# Designing a minibinder for the SH2 domain of mouse SH2 domain-containing protein 4B

The target is the SH2 domain of SH2 domain-containing protein 4B from Mus musculus.

Target sequence: WFHGIISRESAEDLLENMTEGAFLVRVSEKIWGYTLSYRLQRGFKHFLVDASGDFYSFLGVDPNRHATLTDLIDFHKEEIITVSGGELLQEPC

The starting binder is a helical protein of 85 residues: SPSKKEIIKIYKYKMKYVLEKILTSEEAKDYDPDFLDYLFNMLEEFEALAENNPEQAIKIYKGFVKVLKYYFEKNGLSFDFSFLQ

The predicted pose of the binder on its target:
Amino acid sequence: WFHGIISRESAEDLLENMTEGAFLVRVSEKIWGYTLSYRLQRGFKHFLVDASGDFYSFLGVDPNRHATLTDLIDFHKEEIITVSGGELLQEPC
Amino acid sequence: SPSKKEIIKIYKYKMKYVLEKILTSEEAKDYDPDFLDYLFNMLEEFEALAENNPEQAIKIYKGFVKVLKYYFEKNGLSFDFSFLQ
């Protein structure tokens, strides 16, 4: 699921034909960190990852602190990211 | 001290006001669309929590301020955060 430095548009192209819950992680130069790109039923959602400390979390949204990026991903296979969206990480791209 | 219900109303107003100011600024075309969408998603999350989970909505507001500070600091941009206090 780790794609390195790819654009938002390239991430969306990769996820276009996948089902809801498909995801990838990319490096975002303007945000200076990781971004998780997520396939909705219609469209896409992009989550900012906070890695500024010795932990990983979704910036401002997820209070849980994870030791690794893989731990953050694995946690959210079973726990929704937001109440409004109900996002669960299912299919790695 | 204001009630949680009053705090929620104030925070919702502040989030909407700041988003409007960001979107109507001349700099809006230069902001990362992932950043702008993330702020809107946080407002949606705040509204989804506001009635039944006000303590969590307050945490989302604090996260919204954190995301703004993170982006503006990382990109060398200035912004007056005193309104959001």
């Amino acid at each position: 699921w780790f794609h390195g430095i790819i654009s938002r548009e390239s991430a969306e192209d990769l996820l276009e034909n996948m089902t809801e819950g498909a995801f990838l992680v990319r490096v975002s130069e303007k945000i200076w960190g990781y971004t998780l790109s997520y396939r909705l039923q219609r469209g896409f959602k992009h989550f900012l990852v906070d890695a500024s400390g010795d932990f990983y979390s979704f910036l401002g949204v997820d209070p849980n602190r994870h030791a690794t990026l893989t731990d953050l991903i694995d946690f959210h296979k079973e726990e929704i990211i937001t109440v409004s969206g109900g996002e669960l990480l299912q299919e790695p791209c | 001290s204001p009630s949680k219900k009053e705090i929620i109303k104030i925070y919702k107003y502040k989030m909407k006001y700041v988003l409007e100011k960001i979107l109507t600024s001349e700099e809006a075309k230069d902001y990362d669309p992932d950043f702008l969408d993330y702020l809107f998603n946080m407002l949606e999350e705040f509204e989804a929590l506001a009635e039944n989970n006000p303590e969590q909505a307050i945490k989302i507001y604090k996260g919204f301020v954190k995301v703004l500070k993170y982006y503006f600091e990382k990109n060398g941009l200035s912004f007056d955060f005193s309104f959001l206090q």

The site on the target includes basic Arg8 and Arg26, a strand running from Lys45 to Leu48, and loops around Ile31, Leu59 and Val83. The binder meets it mainly through helices 2 and 3. All structures here are computed, and every verdict on binding comes from a prediction for the interface, not a measurement. Each design makes one or more swaps in the baseline, the best design up to that point.

## Helix 2 and the arginine pair

The first design, D34Y, is predicted to be very harmful. In the baseline, binder Asp34 forms salt bridges with target Arg8 and Arg26 and rests against His46. Tyrosine is bulkier and uncharged, so it probably cannot satisfy the two arginines, though the variant has no reliable pose to inspect.

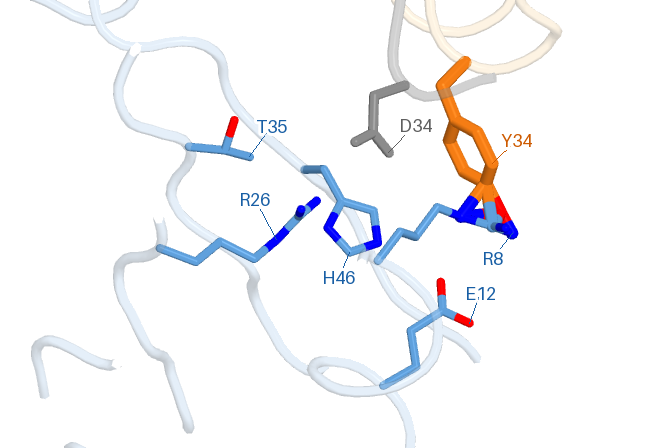
D34Y near target Arg8, Arg26 and His46, with the old side chain in gray, the new one in orange and target residues in blue. Dashes in these pictures mark polar contacts in a single prediction; a bond that most other predictions lack is treated as absent in the text.

Swapping F35A and D37N together is also predicted to do considerable harm. Binder position 35 only grazes target Ile31 with either side chain, but neutral Asn37 gives up the salt bridge to target Arg8. Binder Pro33 also loses Arg8, and binder Asp34 loses target His46. Either swap could be responsible.

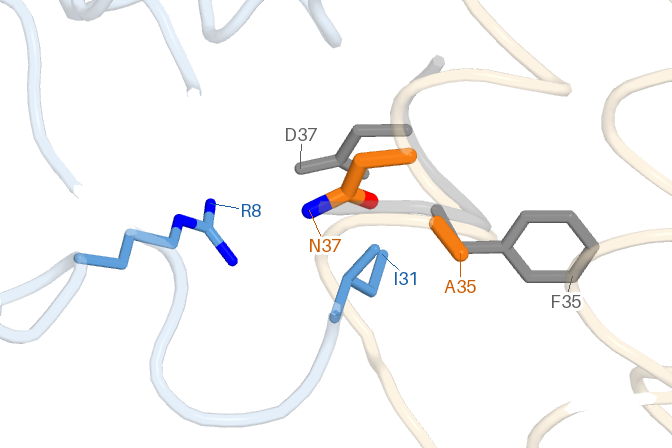
D37N and F35A beside target Arg8 and Ile31.

With D34E and F35I, the predicted effect is strongly harmful. Binder Glu34 keeps the salt bridge to target Arg26 but only leans on Arg8, while binder Ile35 settles against target Ile31. The longer acid may fit the arginine pair poorly, although the second swap clouds that reading.

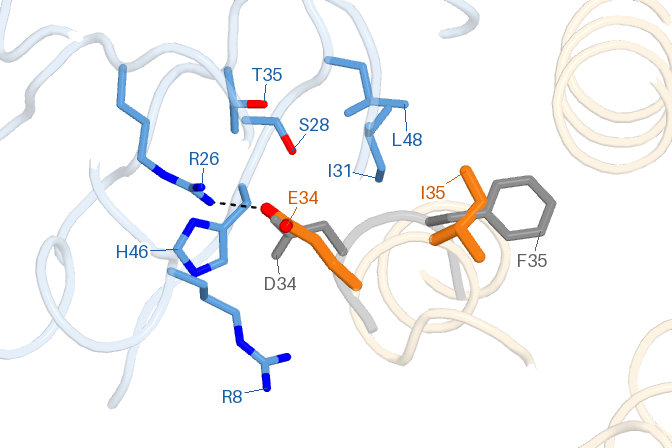
D34E and F35I with target Arg8, Arg26, Ile31 and His46.

## Helices 2 and 3 along the target's loops

A design combining E45L, V67N and K74S is predicted to be highly harmful. In the baseline, binder Glu45 hydrogen-bonds to target Val83 and Ser84, while on helix 3, Val67 touches target Leu59 and Lys74 meets target Trp32. A leucine side chain cannot make those hydrogen bonds, and asparagine brings a polar group to a nonpolar contact. Both are possible causes, but the variant cannot be placed with confidence.

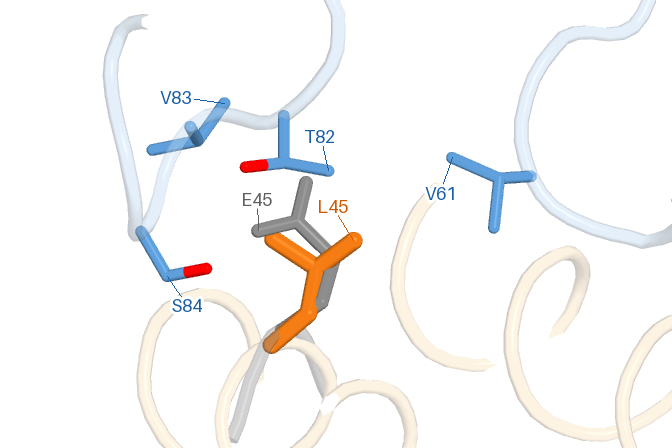
E45L laid onto the baseline pose, near target Val61, Thr82, Val83 and Ser84.

The single swap Y70V is predicted to be helpful. Binder Tyr70, on helix 3, touches target Ile31 and Leu59 and hydrogen-bonds to the Ile31 backbone; valine keeps only the Leu59 contact. The contacts do not explain the gain, though a smaller side chain may let the helix sit more comfortably. This design becomes the baseline.

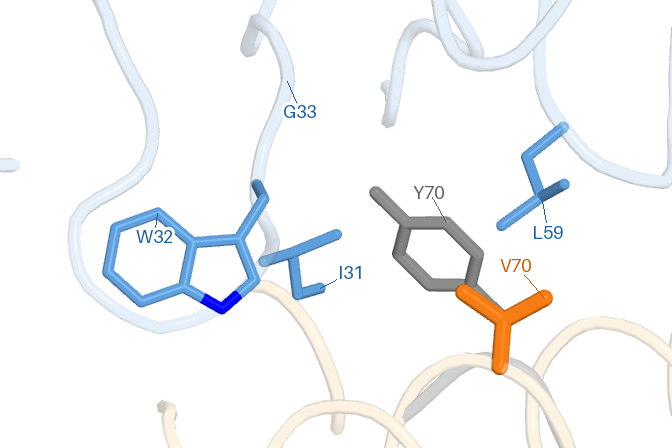
Y70V among target Ile31, Trp32 and Leu59.

Together, K4A, M42V and K74Y are predicted to be very harmful. Binder position 4, on helix 1, has no lasting target contact. Binder Val42 keeps methionine's contact with target Gly60 but loses Val61, and binder Tyr74 lies against target Ile31. Meanwhile binder Tyr38 loses target Phe47, Val61 and its hydrogen bond to the Leu59 backbone. That disturbance in the middle of helix 2 may outweigh new hydrogen bonds to target Thr35 and His46.

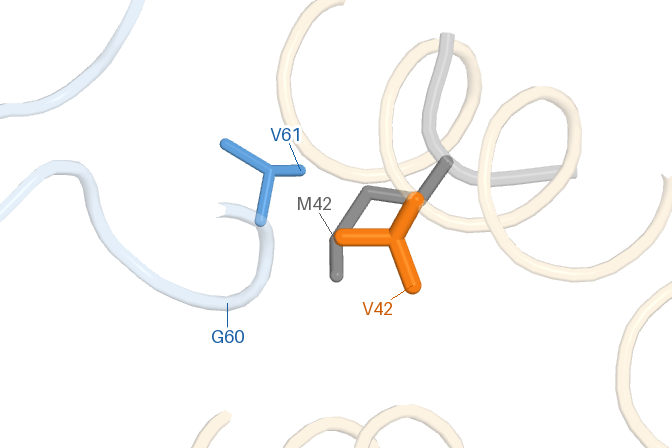
M42V next to target Gly60 and Val61.

The next design makes P2L, N41I and M42V, a set predicted to be helpful. Binder position 2 makes no steady contact before or after. Binder Ile41 rests on target Lys45 as asparagine does, and may better suit the lysine's hydrocarbon stem. Target Val61 now meets binder Val42 and Ile60 and parts from Tyr38. Since M42V also appears in the preceding design, its companions seem to matter. All three swaps enter the baseline.

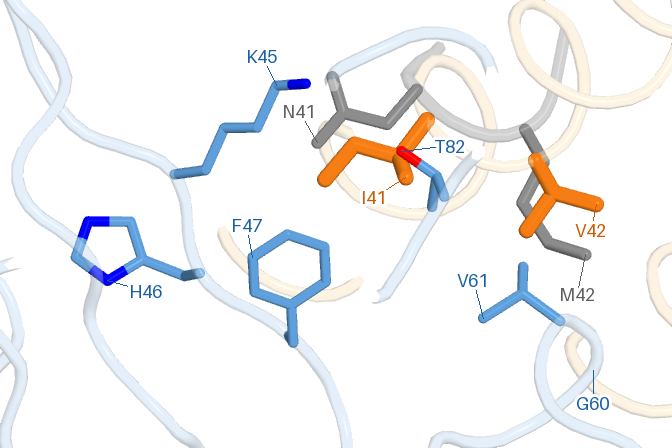
N41I and M42V with target Lys45, Phe47, Gly60 and Val61.

## The polar contacts at either end of helix 2

For D32W, E45Y and K66R, the prediction is severely harmful. The swaps put bulky rings where binder Asp32 touches target Lys30 and binder Glu45 bonds to the target's Val83 loop. They also replace the lysine that pairs with target Asp50. No dependable pose emerges, so the cause stays open.

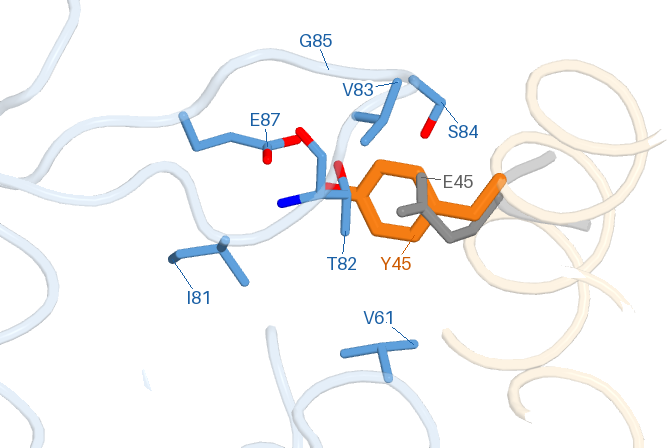
E45Y overlaid on the baseline pose, with target Val61, Thr82, Val83 and Ser84.

Pairing E45K with L49G is predicted to be very harmful. Binder Lys45 leaves target Thr82, Val83 and Ser84 and hydrogen-bonds to the Val61 backbone instead, while binder Gly49 loses leucine's contact with target Val83. Both positions thus let go of the same loop, and glycine may also loosen the helix.

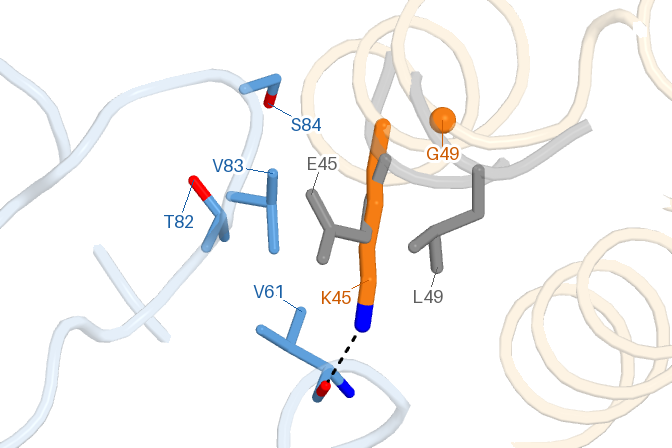
E45K and L49G near target Val61, Thr82, Val83 and Ser84.

D34W, K74V and N75D are predicted to be strongly harmful as a group. Binder Trp34 lies against target Ile31 and Leu48, and the salt bridges from this position to both arginines disappear. Binder Val74 loses target Trp32, and binder Asp75 loses the hydrogen bond to the target's Lys30 backbone. The binder shifts, and its Tyr38 leaves target Phe47 and Leu48. New salt bridges to target Lys30 and Lys45 apparently do not compensate.

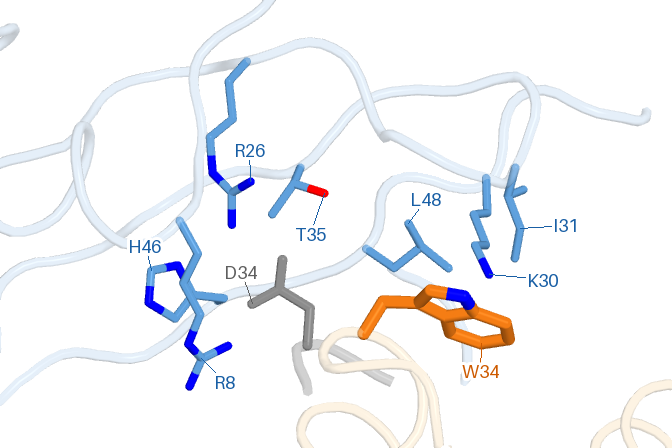
D34W with target Arg8, Arg26, Ile31 and Leu48.

On its own, E45M is predicted to be very harmful. Binder Met45 still touches target Thr82 and Val83 and adds Val61, but the hydrogen bonds to the Val83 and Ser84 backbone and the Ser84 side chain are gone. Farther along the helix, contacts with target His46 and Phe47 also lapse. This isolated swap suggests that the loop needs glutamate's hydrogen-bond acceptors, and that filling the space is insufficient.

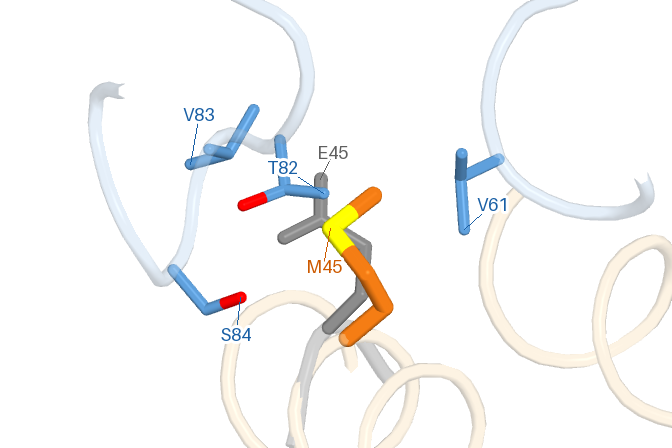
E45M beside target Val61, Thr82, Val83 and Ser84.

A design with Y38V and E45W is likewise predicted to be highly harmful. Binder Val38 keeps target Phe47 and Leu48 but no longer touches Leu59 or bonds to its backbone. Binder Trp45, like methionine, covers the loop without hydrogen-bonding to it, and binder Leu49 loses target Val83. The missing polar contacts are a likely cause, though the share of Y38V is unknown.

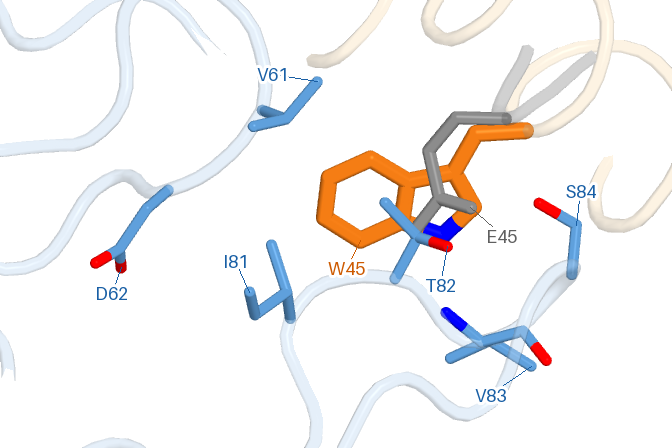
E45W among target Val61, Thr82, Val83 and Ser84.

## Around the target's Lys30 loop and Arg8

Combining D37Q, K66V and K74W is predicted to be harmless, with no clear gain, so the baseline stays. Salt bridges to target Arg8 and Asp50 are lost from binder positions 37 and 66. In return, binder Gln37 hydrogen-bonds to the backbone of target Phe44 and His46, and binder Trp74 spreads over target Lys30, Ile31 and Trp32. Gains and losses may cancel.

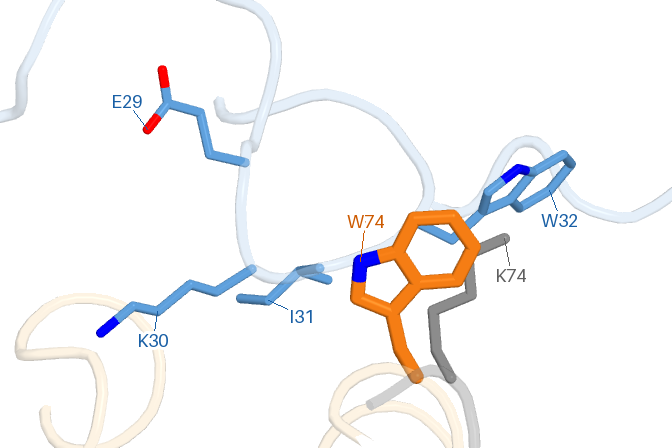
K74W with target Glu29, Lys30, Ile31 and Trp32.

D30Y, P33I and E44L together come out as harmless in the prediction, about level with the baseline, and are not kept. Binder positions 30 and 44 only brush target Lys30 and Ser84, before and after. Binder Ile33 still touches target Arg8, without proline's backbone hydrogen bond to it. These peripheral positions appear tolerant.

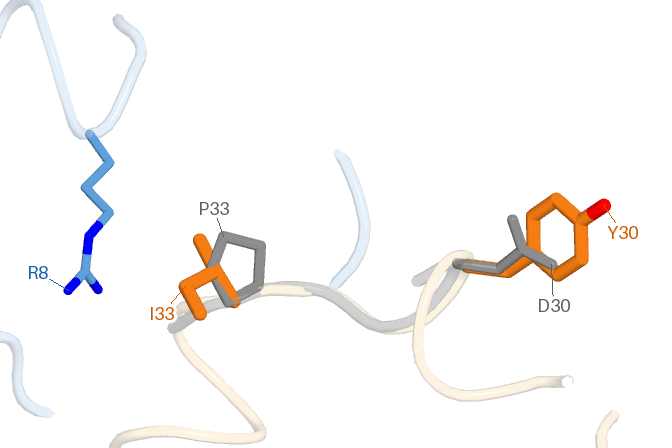
P33I and D30Y shown with target Arg8.

The pair K16E and K74Y is predicted to be helpful. Binder position 16, on helix 1, has no steady contact either way. Where binder Lys74 touches only target Trp32, tyrosine also covers Lys30 and Ile31, and binder Tyr71 gains target Lys30. A broad ring plausibly suits this loop. Yet K74Y also belongs to an earlier harmful set, so context seems to matter, and the charge change at position 16 may contribute. Both swaps join the baseline.

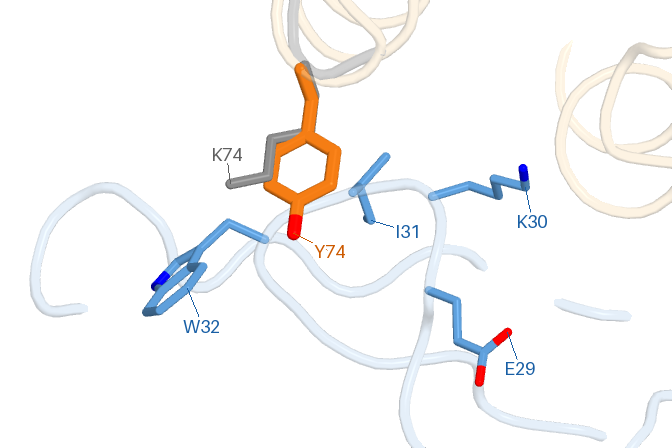
K74Y beside target Glu29, Lys30, Ile31 and Trp32.

## The middle of helix 2 and the loop before it

Making D32A and I41V is predicted to be very harmful. Binder Ala32 touches target Ile31 in place of Lys30, and binder Asn75 also stops leaning on that lysine. Binder Ile41 reaches target Lys45 and Phe47 in this baseline, whereas valine, one carbon smaller, reaches only Lys45. Either loss could account for the drop.

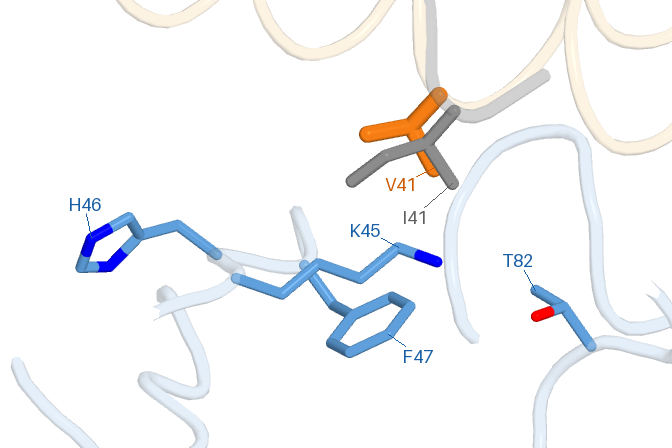
I41V near target Lys45, His46 and Phe47.

For V42A alone, the predicted result is strongly harmful. Binder Val42 sits against target Val61, while alanine makes no lasting contact. Binder Tyr38 also loses target Phe47 and its bond to the Leu59 backbone, and binder Asp34 loses target His46. Some nonpolar bulk at position 42 seems necessary to seat the helix.

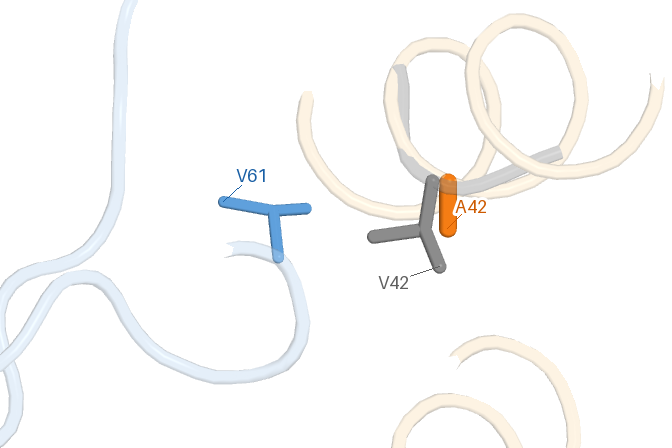
V42A next to target Val61.

## The interface as a whole

The best design is the baseline reached with K16E and K74Y, which also carries P2L, N41I, M42V and Y70V. It is predicted to bind far better than the starting binder.

Final sequence: SLSKKEIIKIYKYKMEYVLEKILTSEEAKDYDPDFLDYLFIVLEEFEALAENNPEQAIKIYKGFVKVLKVYFEYNGLSFDFSFLQ

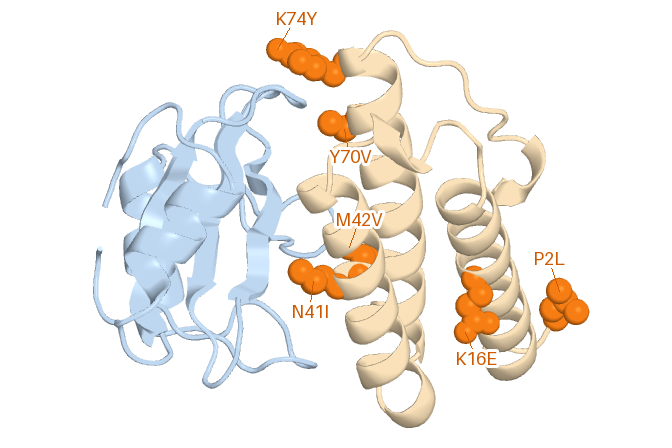
The final complex, with the target in pale blue, the binder in pale orange and side chains that differ from the start as orange spheres.

The predictions favor a binder whose helix 2 is held by two acids: Asp34 against target Arg8 and Arg26, and Glu45 hydrogen-bonded to target Val83 and Ser84. Between them, they favor binder Tyr38 across target Phe47, Leu48 and Leu59, binder Ile41 against target Lys45 and Phe47, and binder Val42 against target Val61. On helix 3, they prefer compact Val70 near target Leu59 and, more tentatively, an aromatic ring at position 74 over target Lys30 to Trp32. Single swaps support the choices at binder positions 34, 42, 45 and 70; the others rest on combined swaps.

Binder positions 30, 33 and 44 look tolerant, and the salt bridges from 37 and 66 may be tradable for other contacts. The predictions argue against aromatic rings at 34, against nonpolar, aromatic or basic replacements at 45, and against trimming the side chains at 38, 41 and 42 until they no longer reach their partners on the target.